The target is the C2 domain of rat Copine-1, a calcium-dependent phospholipid-binding protein. The site combines exposed strand edges, a hydrophobic groove between them, and a neighboring loop and short helix. The design is a 68-residue minibinder. All structures and changes in binding described here are computed, and none has been measured.

Target sequence: MAHCVTLVQLSVSCDHLIDKDIGSKSDPLCVLLQDVGGAWAELCRTERVRNCSSPAFSKTLQIEYYFETVQKLRFGIYDIDNKTPELGDDDFLGGAECSLGQIVSSQTLTLPL

Starting binder sequence: QKPSITLKARFAKPSEANLRIFKEEGWEAVKKYFRRSILLQNPGVSKRNLEGFLKRFRKFLEEEVAAQ

The predicted pose of the binder on its target:
């Protein structure tokens, strides 16, 4: 009771992602991070959606909801064009921060990137 | 025009403790804990959104009980 209340599955989509090159759309992927002791720790990632400026990711991101803490989250969207898992600043398309409480207490939460 | 991200949450698996409290003591016992937790994590939540969240979570717990 005092710890995990429920497992939450997050569905992620984006609209109007910026294309870095003329004539081709980005290949976006979403990374979920949580603030742990003042540092952002990666929890999980979606799949990459190729050539799409308004992706609807099919992989849900899973996170445990806890009663007694503020779970601060960061979502980072990256344009992935290589096979390595490393994410560079040049690949970054935008980010948003919110608490898990904001997401679960809203039916749908939309934030600027 | 402006880039945005949209997030939706779905409850997947209640804790055994909360499900037990719901079955044995009823919704009002579970509701107290959830209301407090949402206010902690989202102090700016509108009354409408908070009540909507509580309704959705109650329905979730009811469905989990029915599936047992």
């Amino acid at each position: 009771m005092a710890h995990c209340v429920t497992l939450v599955q997050l569905s992620v989509s984006c609209d109007h992602l910026i294309d870095k090159d003329i004539g081709s759309k980005s290949d976006p992927l979403c990374v979920l991070l949580q603030d742990v002791g003042g540092a952002w720790a990666e929890l999980c990632r979606t799949e990459r959606v190729r050539n799409c400026s308004s992706p609807a990711f099919s992989k849900t991101l899973q996170i445990e909801y806890y009663f007694e803490t503020v779970q601060k989250l960061r979502f980072g969207i990256y344009d992935i064009d290589n096979k390595t898992p490393e994410l560079g600043d040049d690949d970054f398309l935008g980010g948003a921060e919110c608490s898990l409480g904001q997401i679960v207490s809203s039916q749908t939460l939309t934030l600027p990137l | 025009q402006k880039p945005s991200i949209t997030l939706k949450a779905r409850f997947a698996k209640p804790s055994e403790a909360n499900l037990r409290i719901f079955k044995e003591e009823g919704w009002e016992a579970v509701k107290k804990y959830f209301r407090r937790s949402i206010l902690l994590q989202n102090p700016g939540v509108s009354k409408r959104n908070l009540e909507g969240f509580l309704k959705r979570f109650r329905k979730f717990l009811e469905e989990e009980v029915a599936a047992q």

The binder's strand pairs with target strands on both sides, placing binder I5 and L7 in the groove near target V12 and F75. Its second helix lies against target Y65 through Q71, and its third meets target V104 and S105. Each variant is built on the running best, initially the starting design, and compared with it. Substitutions always refer to the binder.

What does S15W/Q41I do to the starting design? Predicted affinity is lower. In the second helix, binder Q41 hydrogen-bonds to target Q71 and the backbones of Y66, T69 and G101, which isoleucine's side chain cannot do. Binder W15, in a loop, adds contact with target H3 and C4, but the lost polar network probably matters more.

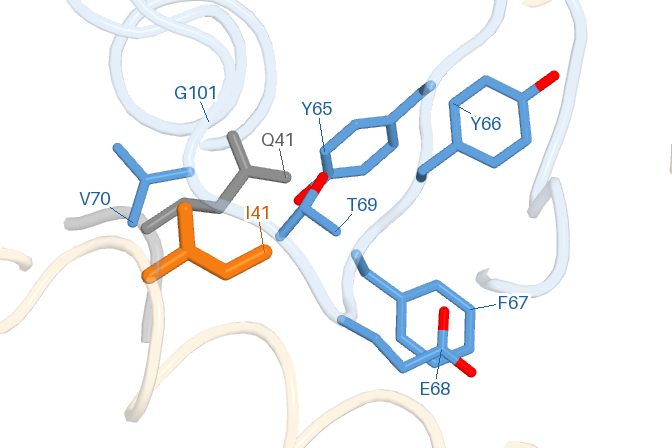
Q41I is shown near target Y65 through V70 and G101, with the old side chain gray, the new one orange and target residues blue. Here and below, any dashes link polar atoms that lie close in one sampled model; only those that persist from model to model count as bonds in the text.

How does K2P/K8T compare? Computed binding is essentially unchanged, and neither substitution is kept. Binder position 2 only grazes target D15 and H16 with either residue. Binder T8 gives up lysine's contact with target T108 but retains the backbone hydrogen bond to S11, suggesting that the long side chain is dispensable.

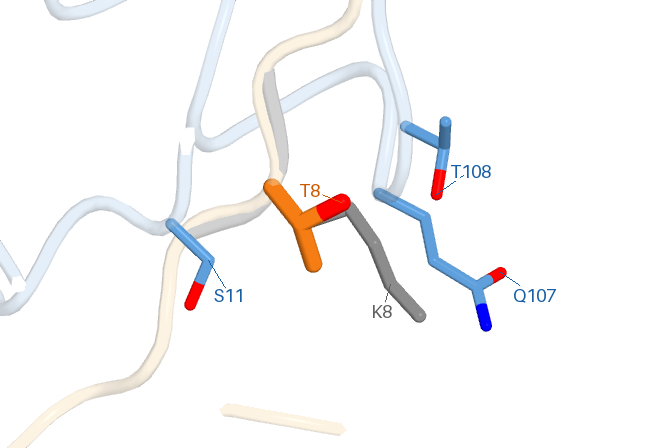
K8T is shown with target S11, Q107 and T108.

What follows from L40Y/N49R? The calculation disfavors it. Binder Y40 adds target T69 to leucine's contacts with E68 and V70, and binder R49, in the third helix, hydrogen-bonds to the target S106 backbone. However, binder Q41 loses its bond to target Q71, so the larger ring may disturb its neighbors.

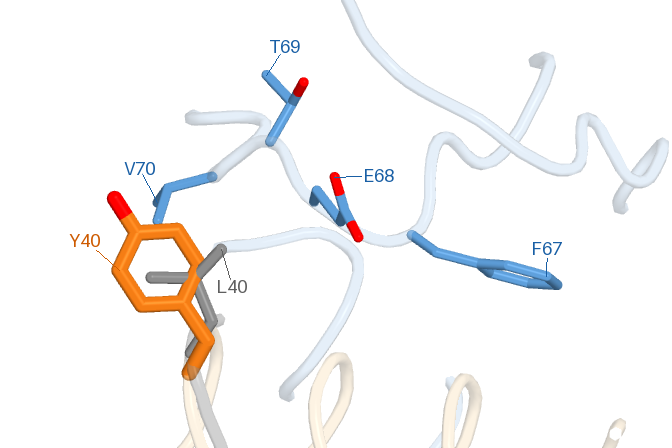
L40Y is shown beside target F67 through V70.

How does L7Y/Y33L fare? Predicted affinity is higher, and this becomes the running best. In the groove, binder Y7 trades target V12 for C98, L109 and L111 while keeping F75 and I103. Binder L33, in the second helix, rests against target F67 as tyrosine did. Broader groove contact may help, but either substitution could be responsible.

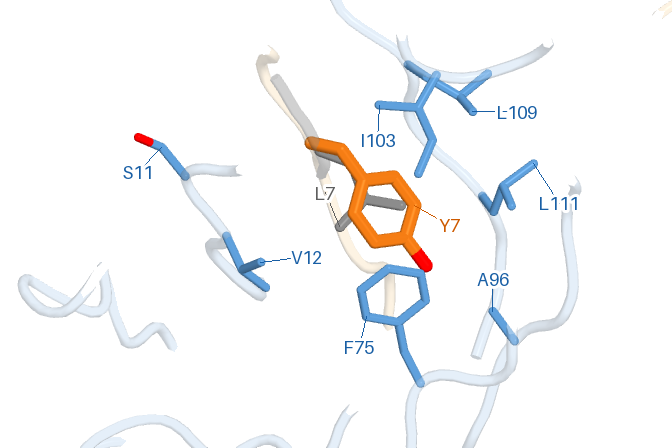
L7Y is shown among target V12, F75, I103, L109 and L111.

What happens with Y7L/R10I? Computed binding goes down. Binder L7 returns to its earlier groove contacts, and I10 preserves the strand's backbone bond to target Q9. Farther away, binder Q41 loses hydrogen bonds to target Y65 and Q71. The contacts do not settle which substitution carries the cost.

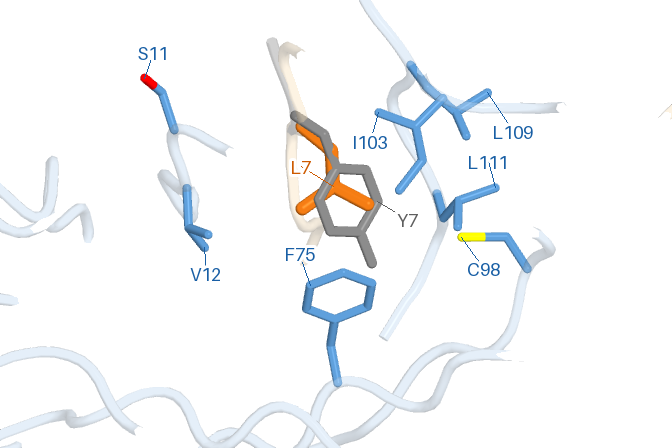
Y7L is shown with target V12, F75, C98, I103, L109 and L111.

What is the effect of F34W/I38Y in the second helix? Predicted affinity is much lower. Binder W34 keeps target Y65 and F67 but loses V5, while binder Y38 gains a hydrogen bond to target S105 and loses Y65. The larger side chains may keep the helix from seating closely.

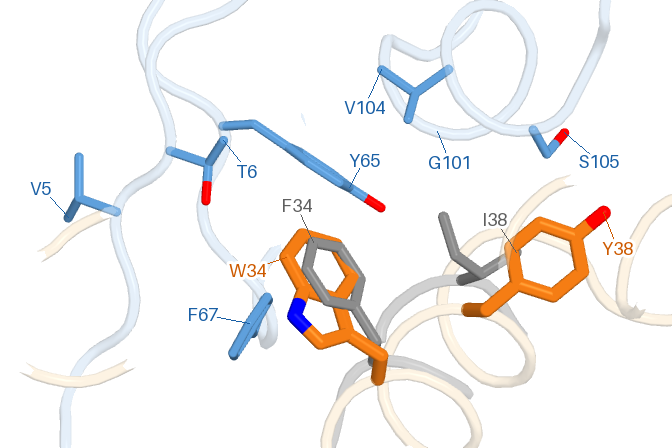
F34W and I38Y are shown near target V5, Y65, F67 and S105.

Where does P3R/A9T rank? It is disfavored by the calculation. Near the binder's N-terminus, R3 keeps proline's contacts with target L113 and also reaches I18 and the L93 backbone. On the strand, binder T9 adds target V8, L10 and I103 to alanine's contact with V104. These gains do not explain the result, though lost proline rigidity or crowding in the groove might.

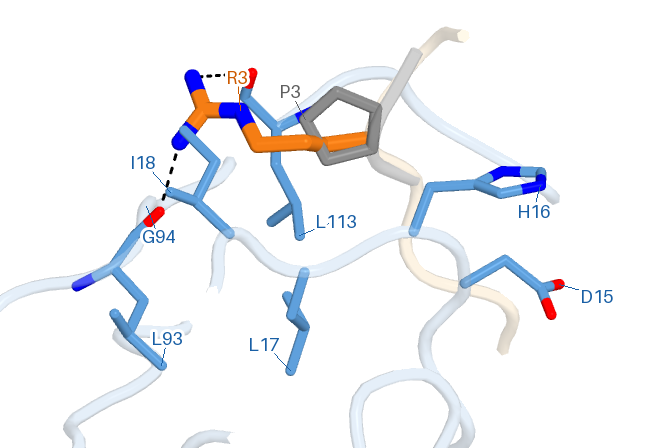
P3R is shown with target D15 through I18, L93 and L113.

How does binding respond to I5H/P14S? Predicted affinity falls. Binder H5 loses isoleucine's contacts with target V12, F75 and L111, touching I77 and G95 instead. Binder position 14 stays at the fringe of the interface. A polar ring in a hydrophobic pocket is the likelier cause.

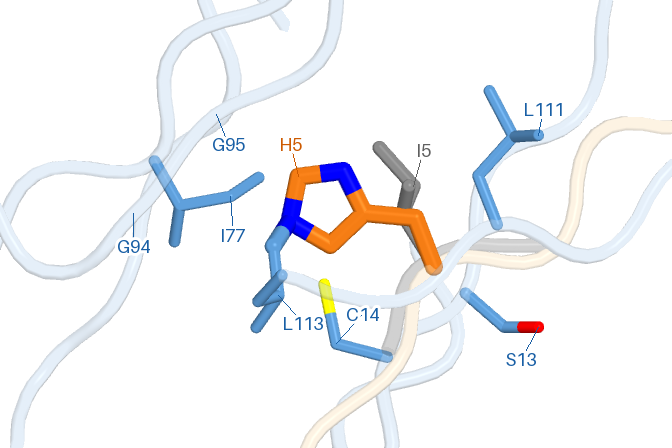
I5H is shown among target C14, I77, G95, L111 and L113.

What comes of R10D/F53Y? Computed binding drops sharply. Binder D10 keeps the backbone bond to target Q9 but reverses the charge. In the third helix, binder Y53 retains target S105 and loses V104. The charge change or a poorly accommodated hydroxyl could contribute, but the contacts alone do not explain so large a drop.

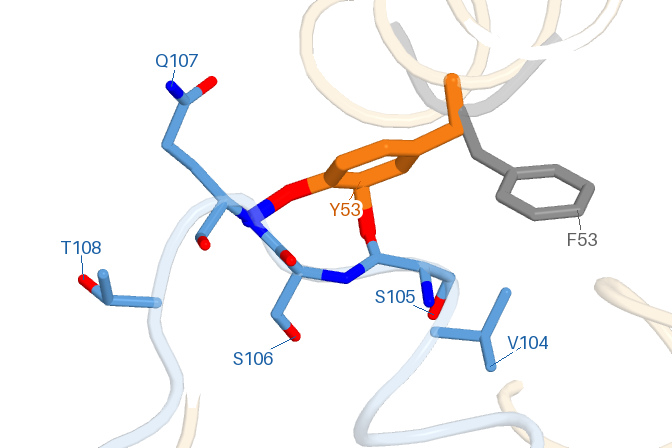
F53Y is shown beside target V104 through T108.

How does L33W/V45L compare with the running best? The calculation strongly disfavors it. Binder W33 still touches target F67, and binder L45, in a loop, now rests against target S105. Meanwhile, binder F34 and S37 lose their contacts with target Y65, suggesting that the added bulk shifts the second helix.

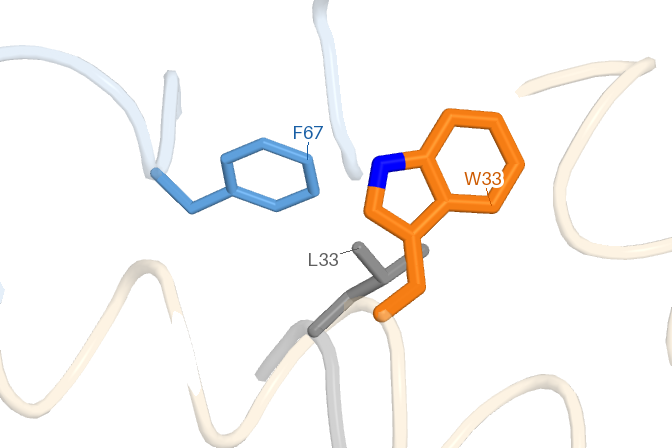
L33W is shown with target F67.

What does P3T/L40V change? Predicted affinity is lower. Binder T3 keeps target L113 and adds H16 and L17, whereas the shorter binder V40 hardly reaches target V70, against which leucine rested. Losing that hydrophobic contact, or proline's restraint on the backbone, may outweigh the additions.

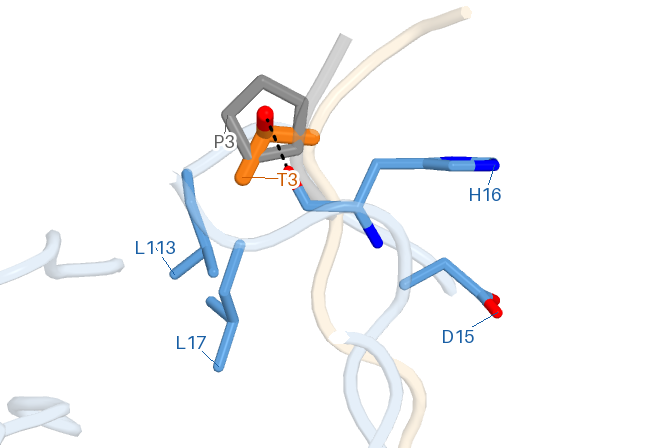
P3T is shown near target D15, H16, L17 and L113.

What is the result of I5V/L40Y? Computed binding goes down steeply. Binder V5, one carbon smaller than isoleucine, no longer reaches target V12 or F75, probably leaving the pocket underfilled. Binder Y40 again spreads across target E68, T69 and V70. Both variants containing it are disfavored, so it may share the cost.

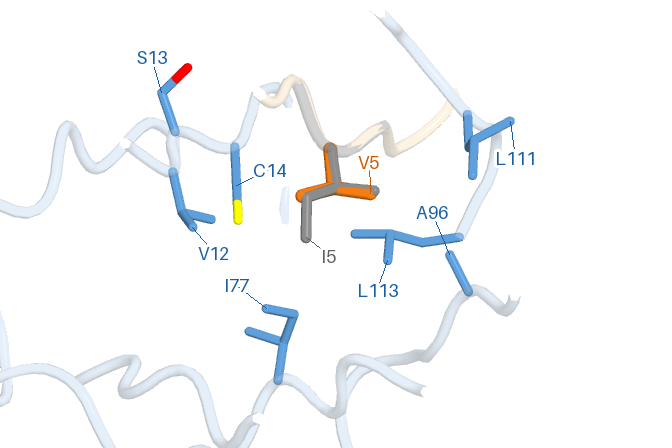
I5V is shown among target V12, C14, L111 and L113.

How does Q41G/R56K fare? Predicted affinity is far lower. Glycine removes the side chain through which binder Q41 bonds to target Y65, Y66, T69, Q71 and G101, and it also tends to destabilize helices. Binder position 56 makes only glancing contact near target V104 and S106 before and after, so Q41G is the more plausible cause.

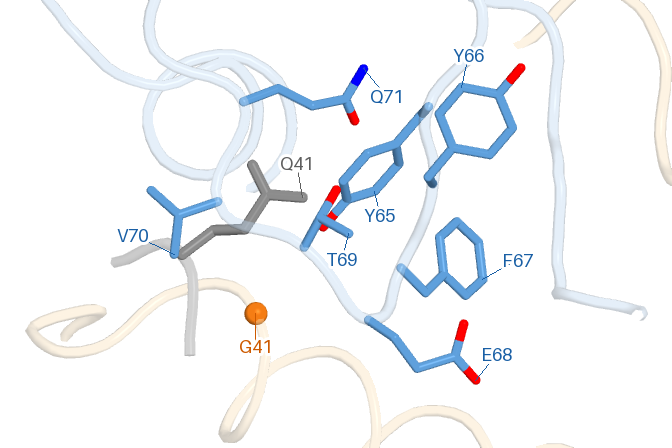
Q41G is shown beside target Y65 through Q71.

What happens with Y7L/N18V? Computed binding goes up, making this the running best. Binder L7 regains target V12 and gives up C98, L109 and L111. In the first helix, binder V18 settles against target C4 and F67, where asparagine made little contact. Since Y7L is disfavored when paired with R10I, this new hydrophobic contact probably supplies the gain, although N18V is not tested alone.

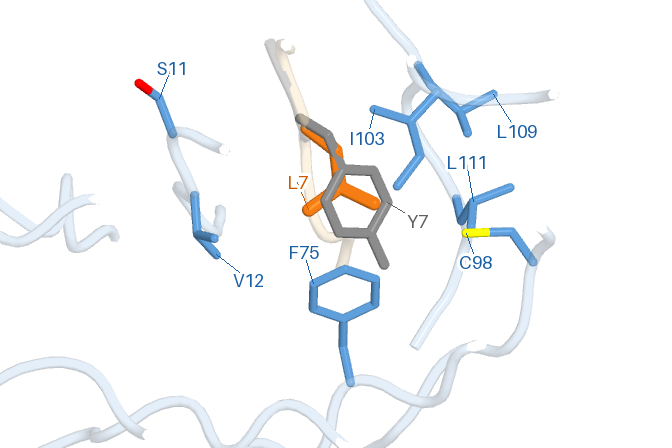
Y7L is shown among target V12, F75, C98, I103, L109 and L111.

What does F53A/F57Y do in the third helix? It is strongly favored by the calculation, and both substitutions are carried forward. Binder Y57 keeps its contact with target T6, adds a hydrogen bond to it and reaches target F67. Binder A53 retains target S105 but releases V104, which binder F11 and F34 now touch. The small residue may let the binder settle closer while the hydroxyl anchors it, but their contributions cannot be separated.

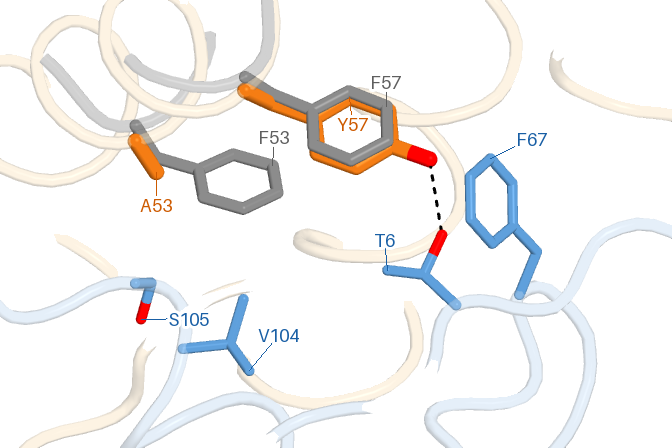
F53A and F57Y are shown with target T6, F67, V104 and S105.

Where does L7M/K8T rank? Predicted affinity stays about level, and the running best is unchanged. Binder M7 exchanges target V12 for L109 and L111 while keeping F75 and I103, apparently a comparable way to fill the groove. Binder T8 again loses target T108 while preserving the strand pairing.

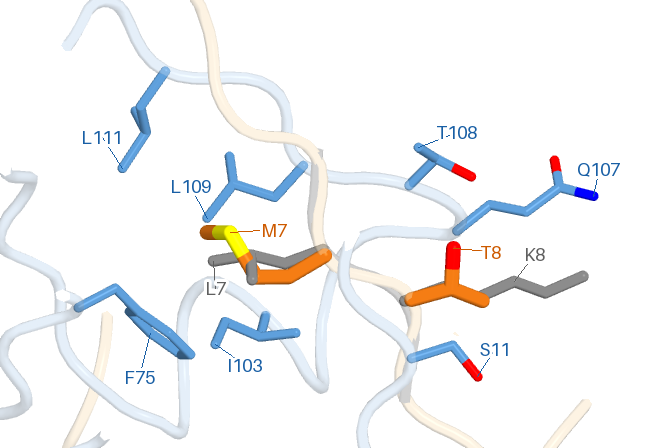
L7M and K8T are shown with target S11, F75, I103, T108, L109 and L111.

The best design overall is the one formed by adding F53A/F57Y. Relative to the start it carries N18V/Y33L/F53A/F57Y, with position 7 back at leucine, and its predicted affinity is much higher.

Final binder sequence: QKPSITLKARFAKPSEAVLRIFKEEGWEAVKKLFRRSILLQNPGVSKRNLEGALKRYRKFLEEEVAAQ

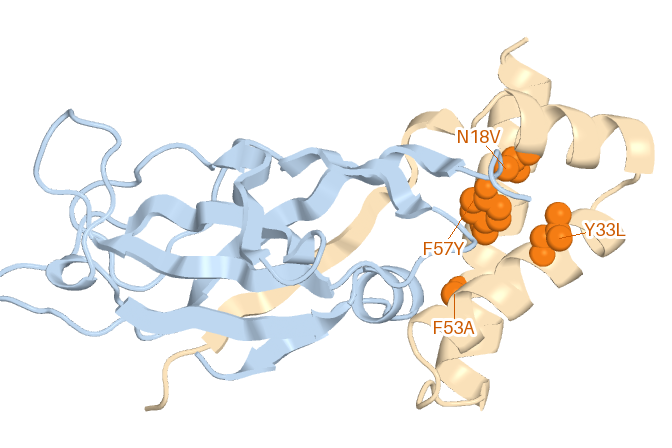
The whole final complex is shown with the target pale blue, the binder pale orange and the side chains that differ from the start as orange spheres.

Against this target, the predictions favor a binder strand that pairs along both edges and fills the groove with hydrophobic side chains. Isoleucine suits binder position 5, where it reaches target V12 and F75. Binder position 7 is more permissive, accommodating leucine, methionine or tyrosine, and position 8 accepts lysine or threonine. At the target's Y65 through Q71 segment, the predictions favor glutamine at binder position 41 for its hydrogen bonds, supported by F34, S37, I38 and L40. They also favor surrounding target F67 with binder V18, L33 and Y57, and pairing that tyrosine, which bonds to target T6, with alanine at binder position 53.

Because the substitutions come in pairs, the cautions are inferences. The calculations argue against a polar or shorter residue at binder position 5, removing the amide at 41, and larger aromatics at 34, 38, 40 and 53 or tryptophan at 33. Extra contacts alone do not reliably raise predicted affinity, especially when existing packing and hydrogen bonds are lost along the way.